Engineer: The starting design is a 69-residue minibinder against a SUN domain-containing protein from Salmoninae. How does it sit?

Target: MTVALSHPVHVTHVTMEHISTAVSPTGHIDSAPKDFAVYGMTTDSEEGTLLGTFMFNQAGDPIQTFKLPNPNSVYRYVELRILSNWGHQDYTCVYRFRVHGQMPSA

Starting binder: DEDELDRLVKEVLDPELNFRARIYLRKEGPNRVVIIIVLYPANDEDEPAKLKKGTRIKFNIDLEAFLSQ

The predicted pose of the binder on its target:
């Protein structure tokens, strides 16, 4: 999943949110994302800079925020790449993803 | 809950990929922004979007237009 921002942004954090579905019939969220990577790009090419790799913990809070280790550059594109899930073989459920950033023009 | 501060800036419906997306922007000060991407199935707003492995989705947003308001 790629977002073209149309403006340079210092990306500082990302937030992954999954609906807990407090009523999961099995008590498991197998389709929840597990490992994911965030890339930044300055053009629409497929060549991105890895900003970090994170794990969404299905047993943790339904809203998990991750700090990027080195937010020292600006990007016009941000890519979320889901690498694995918590056991679902067919798909991964994605509900809400947030990109937190600062505008460099101040 | 601060949902009234979020501005809907883009809505995408793609029935071929069986998803919908709503993109909100939140301004958190003079130079801070949060981009909020909410995914749903194309025909069911109360469930998360189901994405097959290798699905590629691109969204274009206009931060400059949002910030110039």
């Amino acid at each position: 999943m790629t977002v073209a921002l149309s403006h340079p942004v210092h990306v500082t954090h990302v937030t992954m949110e999954h609906i807990s579905t407090a009523v999961s019939p099995t008590g498991h969220i197998d389709s929840a994302p597990k490992d994911f990577a965030v890339y930044g790009m300055t053009t629409d090419s497929e060549e991105g800079t890895l900003l970090g790799t994170f794990m969404f913990n299905q047993a943790g809070d339904p809203i998990q925020t991750f700090k990027l280790p080195n937010p020292n550059s600006v990007y016009r594109y941000v890519e979320l790449r889901i690498l694995s899930n918590w056991g679902h073989q067919d798909y991964t459920c994605v509900y809400r993803f947030r990109v937190h950033g600062q505008m460099p023009s101040a | 809950d601060e949902d009234e501060l979020d501005r809907l800036v883009k809505e995408v419906l793609d029935p071929e990929l069986n998803f919908r997306a709503r993109i909100y922007l939140r301004k958190e000060g003079p130079n801070r922004v949060v981009i909020i991407i909410v995914l749903y199935p194309a025909n069911d707003e109360d469930e998360p979007a189901k994405l097959k492995k290798g699905t590629r989705i691109k969204f274009n947003i206009d931060l400059e237009a949002f910030l110039s308001q």

Analyst: It pairs its strands with the target's. Binder strand 3 runs along target Tyr95 to Gly101, strand 4 meets Thr92 and Val94, and strand 5 follows Thr2 to Ala4. A binder helix rests near target Leu5, His7 and Met103. All structures and binding effects here are computed, with none measured in a laboratory. From here on, spelled-out residue names belong to the binder and three-letter names to the target.

Engineer: The first mutant changes valine 34 to asparagine and leucine 63 to tyrosine. The valine lies against Arg98 and His100, the leucine against Leu5 and His7.

Analyst: The pair is predicted to weaken binding. Asparagine only grazes the target, tyrosine reaches Val9 and Met103, and the binder shifts, pulling isoleucine 35 off Leu5 and Val99. Lost packing along strand 3 may be the cost, though either mutation could be responsible.

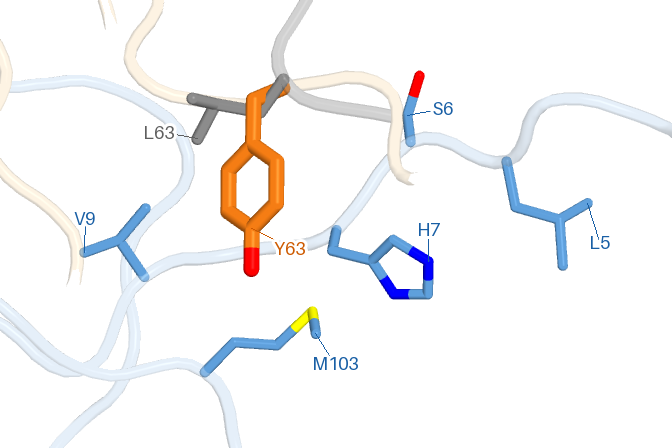
Leucine 63 to tyrosine near Leu5, His7, Val9 and Met103, with the old side chain gray, the new one orange and target residues blue. Here and below, any dashes link polar atoms that lie close in one sampled model; some don't hold up in repeat predictions, and the text doesn't count them.

Engineer: Back on the starting design, what about isoleucine 35 to valine and lysine 52 to proline? The isoleucine contacts Leu5 and Val99, while the lysine hardly meets Asp90 and Tyr91.

Analyst: Predicted binding is essentially unchanged. Valine gives up that packing but keeps the backbone hydrogen bond to Val99, and proline stays peripheral. A smaller strand-favoring residue seems sufficient at 35.

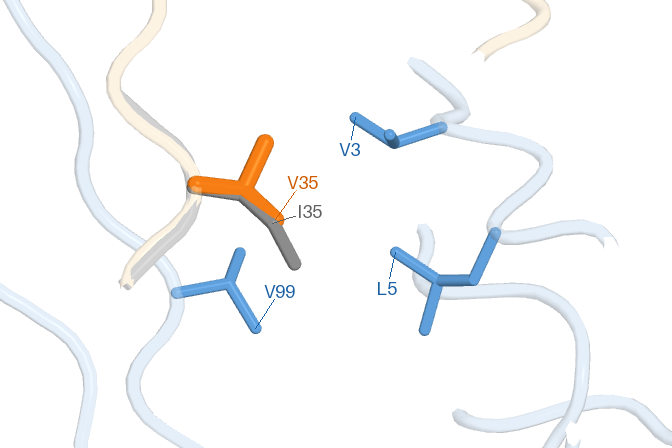
Isoleucine 35 to valine beside Val3, Leu5 and Val99.

Engineer: Next come lysine 58 to isoleucine and leucine 67 to alanine. They rest on Thr2 and Met103, respectively.

Analyst: No real change in binding is predicted. Isoleucine skims Thr2 and Ala4, and alanine meets His7. Neither original contact appears essential.

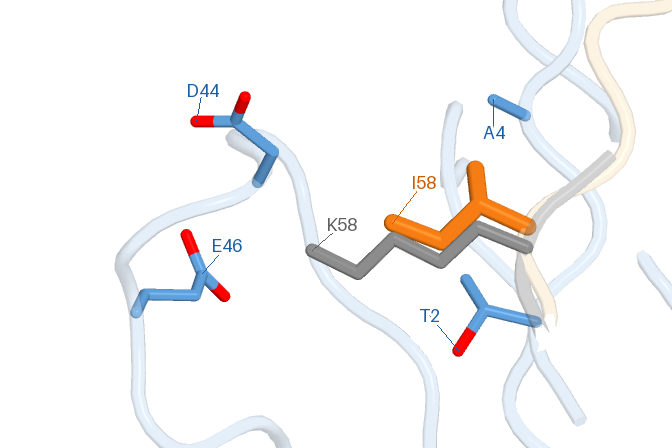
Lysine 58 to isoleucine near Thr2, Ala4 and Asp44.

Engineer: How about leucine 39 to methionine, proline 48 to glycine and aspartate 62 to tyrosine? Leucine contacts Val94, proline covers Ile19, Cys93 and Tyr95, and aspartate brushes Ser6.

Analyst: Binding is predicted to stay about level. In a shifted pose, methionine reaches both Val94 and Tyr95, glycine loses the proline's packing, and tyrosine lies along Ser6 to Pro8 and Arg76. Gains and losses may cancel.

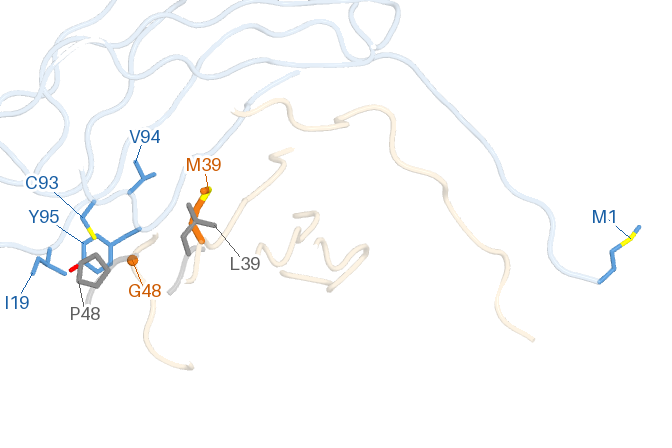
Leucine 39 to methionine and proline 48 to glycine around Ile19, Cys93, Val94 and Tyr95.

Engineer: Take arginine 32 to glutamate with leucine 63 to asparagine. The arginine sits loosely by Gly101 and Gln102, and the leucine touches Leu5 and His7.

Analyst: Again, predicted binding holds steady. Glutamate remains on the margin, perhaps why reversing the charge is tolerated. The binder shifts, and asparagine makes a backbone hydrogen bond with His7 and meets Met103, so 63 apparently need not be hydrophobic.

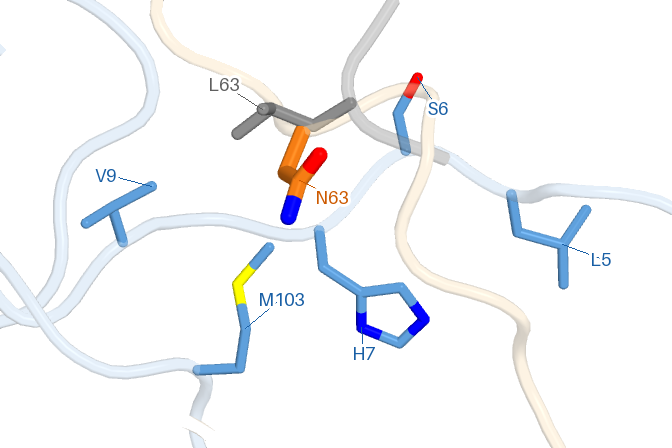
Leucine 63 to asparagine near Leu5, His7 and Met103.

Engineer: Another mutant combines isoleucine 35 to asparagine, lysine 58 to leucine and leucine 63 to threonine. That touches the contacts with Leu5 and Val99, with Thr2, and with Leu5 and His7, respectively.

Analyst: This is predicted to weaken binding. Asparagine keeps only its backbone bond, and threonine makes little contact. Strand 5 loses its pairing with Thr2, leaving the new leucine against Met41, Asp44, Tyr77 and Glu79. A polar residue facing hydrophobic Leu5 and Val99 is a plausible cause, but it is not isolated.

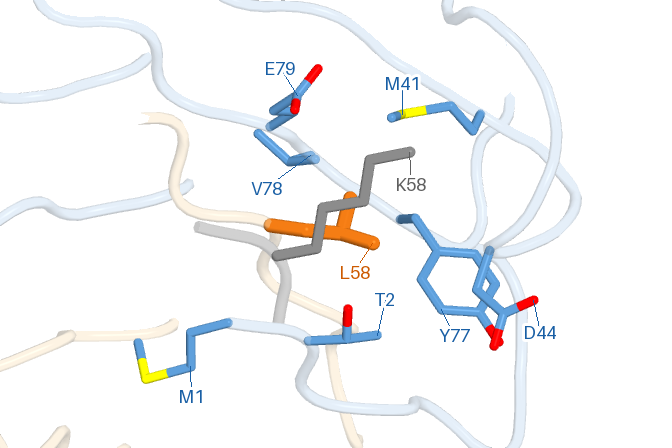
Lysine 58 to leucine near Thr2, Met41, Asp44, Tyr77 and Glu79, with the old binder laid onto the new pose.

Engineer: And valine 34 to tyrosine with isoleucine 35 to tyrosine? The valine faces Arg98 and His100, the isoleucine Leu5 and Val99.

Analyst: Together they are predicted to weaken binding sharply. Tyrosine 34 retains only His100, tyrosine 35 turns to Val9, and the shifted binder loses a backbone bond to Thr2. The ring may be too bulky for position 35, although its neighbor could contribute.

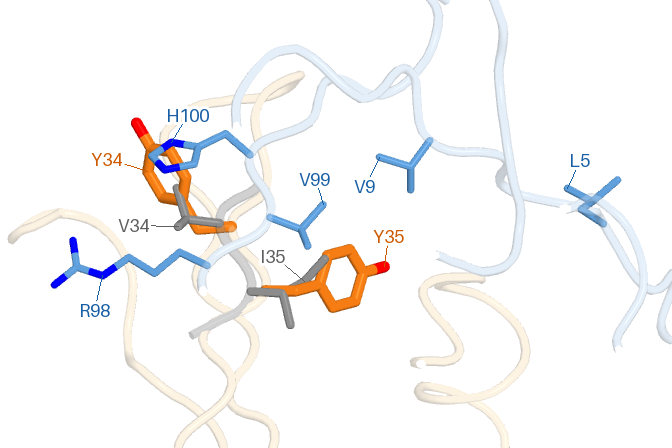
Valine 34 to tyrosine and isoleucine 35 to tyrosine among Leu5, Val9, Arg98, Val99 and His100.

Engineer: Now leucine 51 to histidine, isoleucine 57 to valine and lysine 58 to glutamate. The leucine contacts Val94 and pairs with Thr92, the isoleucine pairs with Thr2, and the lysine leans on Thr2.

Analyst: The trio is predicted to weaken binding severely. No reliable bound arrangement emerges, so there are no contacts to interpret. Histidine might suit hydrophobic Val94 poorly, or glutamate might repel nearby Asp44, but both are guesses.

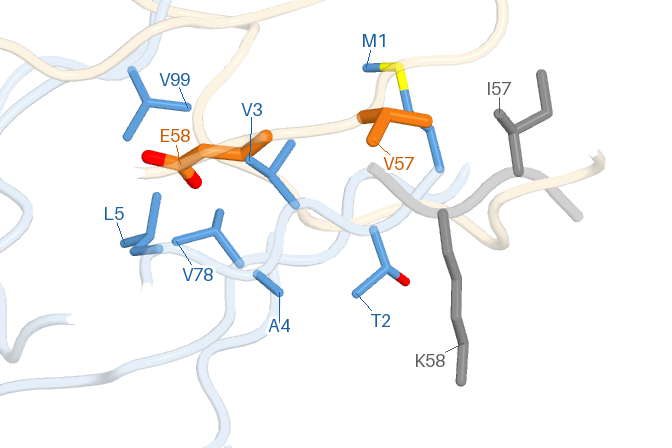
Isoleucine 57 to valine and lysine 58 to glutamate near Met1, Thr2 and Val3, with the mutant laid onto the earlier design's pose.

Engineer: What of arginine 56 to asparagine and phenylalanine 59 to isoleucine? The arginine has no lasting contact. The phenylalanine lies on Met1 and pairs with Thr2 and Ala4.

Analyst: Binding is expected to remain much the same. Isoleucine preserves all those contacts, and asparagine just grazes Met1. An aromatic ring seems unnecessary at 59.

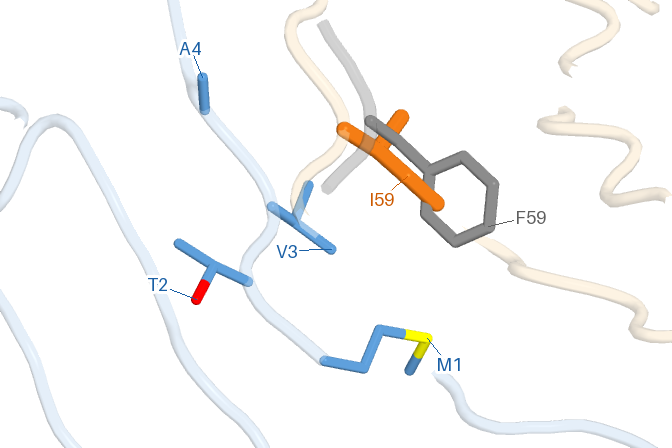
Phenylalanine 59 to isoleucine alongside Met1, Thr2 and Ala4.

Engineer: Consider leucine 39 to isoleucine, leucine 51 to isoleucine and lysine 52 to arginine. Both leucines contact Val94, and the lysine brushes Asp90 and Tyr91.

Analyst: These are predicted to weaken binding. Isoleucine 51 keeps Val94 and arginine stays peripheral, but isoleucine 39 loses Val94, and isoleucine 37 loses Met1. Since methionine at 39 keeps Val94, branching near the backbone may fit poorly there, though this mutant cannot establish that.

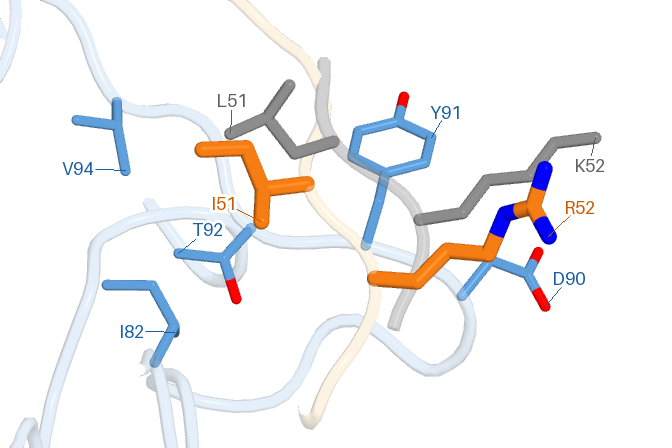
Leucine 51 to isoleucine and lysine 52 to arginine near Asp90, Tyr91, Thr92 and Val94.

Engineer: Still on the starting design, take glutamate 2 to leucine, isoleucine 36 to threonine and isoleucine 57 to leucine. The glutamate has no stable partner, isoleucine 36 lies against Arg96 and Arg98, and isoleucine 57 pairs with Thr2.

Analyst: The combination is predicted to strengthen binding, and all three mutations carry forward as the running best. Threonine hydrogen-bonds to Arg98, leucine 57 adds packing against Met1, and leucine 2 skims both arginines. Threonine plausibly suits this spot because it keeps a strand-favoring shape while offering a hydroxyl, but the credit cannot be divided.

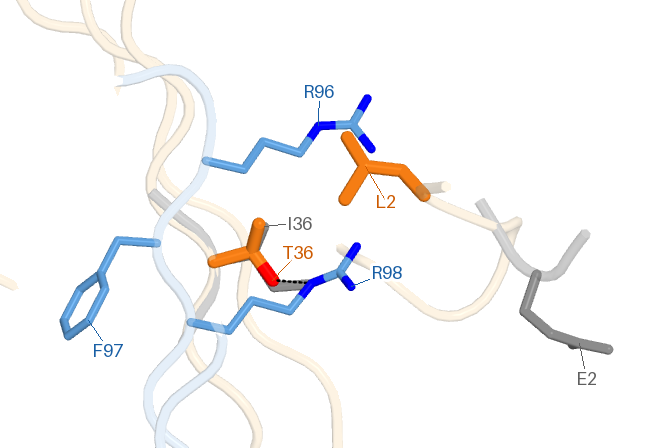
Isoleucine 36 to threonine and glutamate 2 to leucine by Arg96 and Arg98.

Engineer: On that running best, what about isoleucine 37 to valine and isoleucine 61 to valine? The first contacts Met1 and Val3, the second Val3 and Leu5.

Analyst: Predicted binding hardly moves. Both valines lose that packing but keep their backbone bonds, while isoleucine 35 picks up Leu5. Strand pairing may matter more here than an extra carbon.

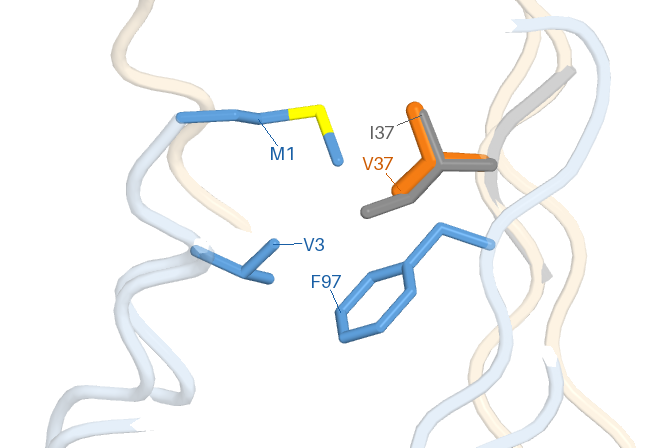
Isoleucine 37 to valine beside Met1, Val3 and Phe97.

Engineer: Next are aspartate 1 to serine, valine 34 to tryptophan and valine 38 to lysine. The aspartate sits near like-charged Glu17. Valine 34 contacts Arg98 and His100, and valine 38 contacts Tyr95 and Arg96.

Analyst: The predicted effect on binding is negligible. Serine finds no regular partner, while tryptophan and lysine keep the valines' partners in a shifted pose. Position 34 can apparently accommodate bulk, which points more toward 35 in the double tyrosine mutant.

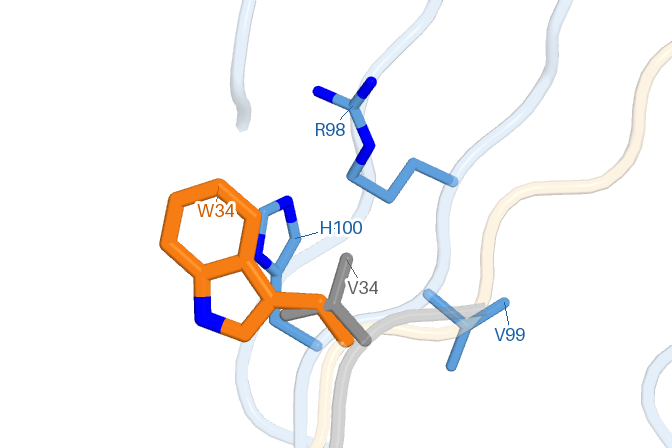
Valine 34 to tryptophan near Arg98 and His100.

Engineer: Suppose isoleucine 37 to valine comes with leucine 63 to isoleucine. The originals touch Met1 and Val3, and Leu5 and His7, respectively.

Analyst: That leaves predicted binding about where it is. Valine again keeps only its backbone bond to Phe97. Isoleucine holds Leu5 and His7 and adds Met103, with no evident net benefit.

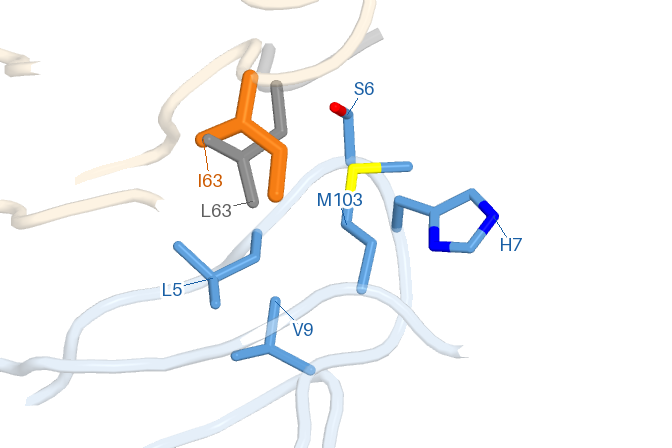
Leucine 63 to isoleucine near Leu5, His7 and Met103.

Engineer: How do threonine 36 to glutamate and lysine 53 to glutamine fare? The threonine hydrogen-bonds to Arg98, and the lysine scarcely reaches Asp90.

Analyst: They are predicted to weaken binding. Glutamate forms salt bridges with Arg96 and Arg98 but also approaches like-charged Glu17, and glutamine only brushes Leu83. Packing against Met1 and Val3 thins elsewhere. Repulsion and glutamate's lower strand preference may outweigh the bridges, though the glutamine could also matter.

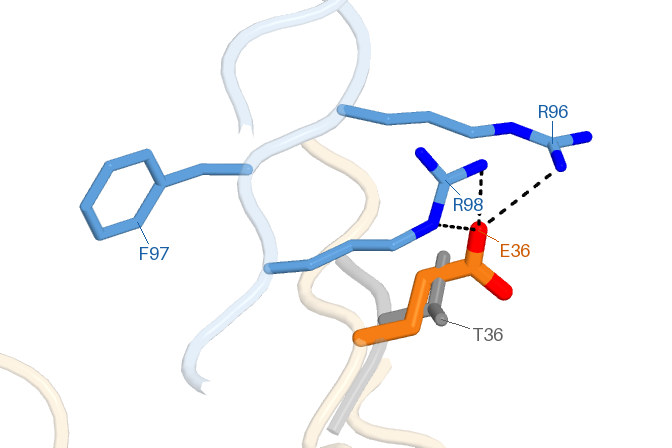
Threonine 36 to glutamate beside Arg96 and Arg98.

Engineer: Then alanine 49 to aspartate and lysine 52 to glutamate? The alanine pairs with the backbone of Val94, and the lysine lies loosely by Asp90 and Tyr91.

Analyst: This mutant is predicted to weaken binding greatly. Both positions keep their contacts, and proline 48 loses Ile19, which hardly explains so large a drop. Aspartate is a poor strand former, and added negative charge near Asp90 might also hurt.

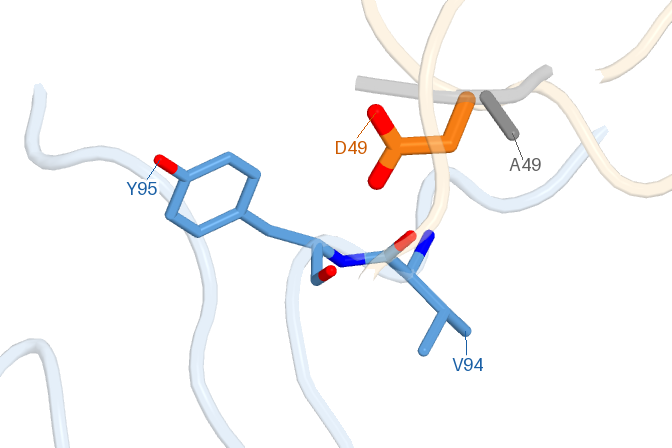
Alanine 49 to aspartate next to Val94 and Tyr95.

Engineer: What about valine 38 to threonine and lysine 58 to arginine? The valine contacts Tyr95 and Arg96, and in the running best the lysine forms a salt bridge with Asp44.

Analyst: The pair is predicted to strengthen binding, and both join the running best. Threonine keeps Tyr95 and hydrogen-bonds to Arg96, while arginine maintains the Asp44 bridge. Aspartate 1 and leucine 2 also engage Arg98 and Arg96. A hydroxyl on a valine-shaped side chain probably suits this partly polar surface, but neither mutation is seen alone.

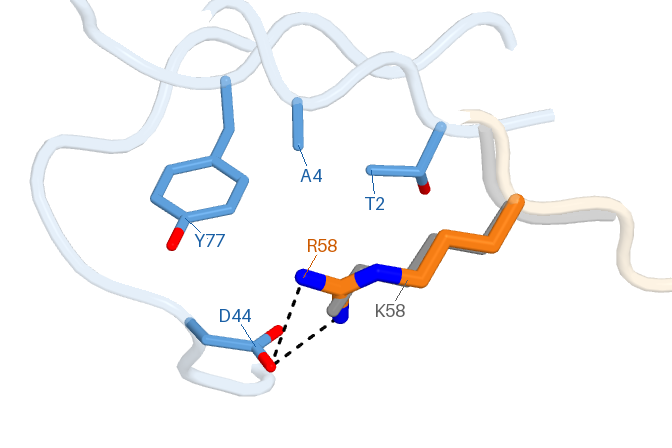
Lysine 58 to arginine near Thr2, Asp44 and Tyr77.

Engineer: From there, take aspartate 1 to methionine, arginine 58 to tyrosine and leucine 63 to phenylalanine. The aspartate bridges to Arg98, the arginine bridges to Asp44, and the leucine contacts Leu5 and His7.

Analyst: Together these are predicted to weaken binding. Methionine keeps only backbone bonds, tyrosine lies against Thr2, Ala4 and Tyr77, and phenylalanine adds Val9. The extra packing may not repay two lost salt bridges, although uncharged residues at 1 and 58 are tolerated in earlier backgrounds.

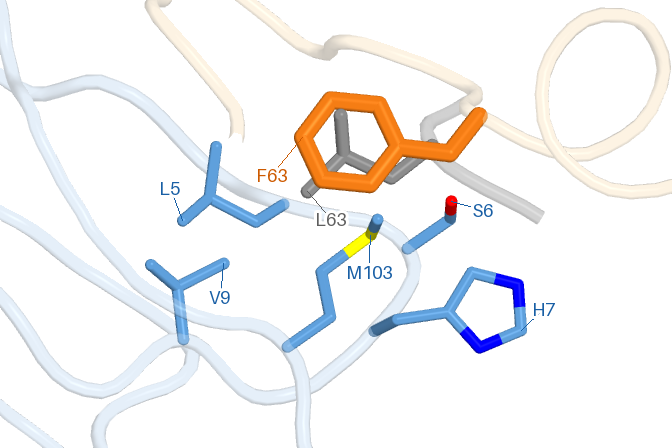
Leucine 63 to phenylalanine among Leu5, His7 and Val9.

Engineer: Which design is best overall?

Analyst: The one carrying glutamate 2 to leucine, isoleucine 36 to threonine, valine 38 to threonine, isoleucine 57 to leucine and lysine 58 to arginine. It is predicted to bind far more strongly than the start, with a confidently modelled interface.

Final binder: DLDELDRLVKEVLDPELNFRARIYLRKEGPNRVVITITLYPANDEDEPAKLKKGTRLRFNIDLEAFLSQ

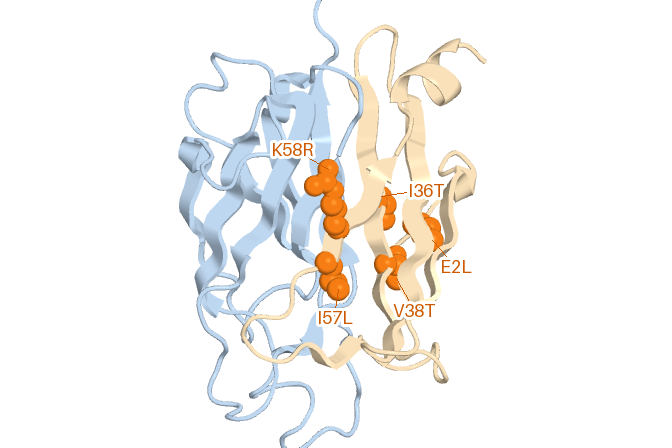
The whole final complex, with the target pale blue, the binder pale orange and side chains that differ from the start as orange spheres.

Engineer: So what does this target want from a binder?

Analyst: The predictions favor backbone pairing through binder strands 3, 4 and 5, supported by modest hydrophobic side chains. Isoleucine or valine suits 35, 37 and 61 around Met1, Val3, Leu5 and Val99. Leucines at 39 and 51 cover Val94, while leucine 57 and phenylalanine 59 cover Met1. On strand 3's other face, threonines at 36 and 38 offer hydroxyls to Arg98 and Arg96. Arginine 58 and aspartate 1 complement Asp44 and Arg98.

The predictions disfavor mutants with asparagine or tyrosine at 35, glutamate at 36, acidic residues at 49 and 52, or aromatic rings at 63. They also disfavor isoleucines at 39 and 51 together, and histidine 51 alongside glutamate 58. Each of these appears with other mutations, so the blame on any single position remains an inference.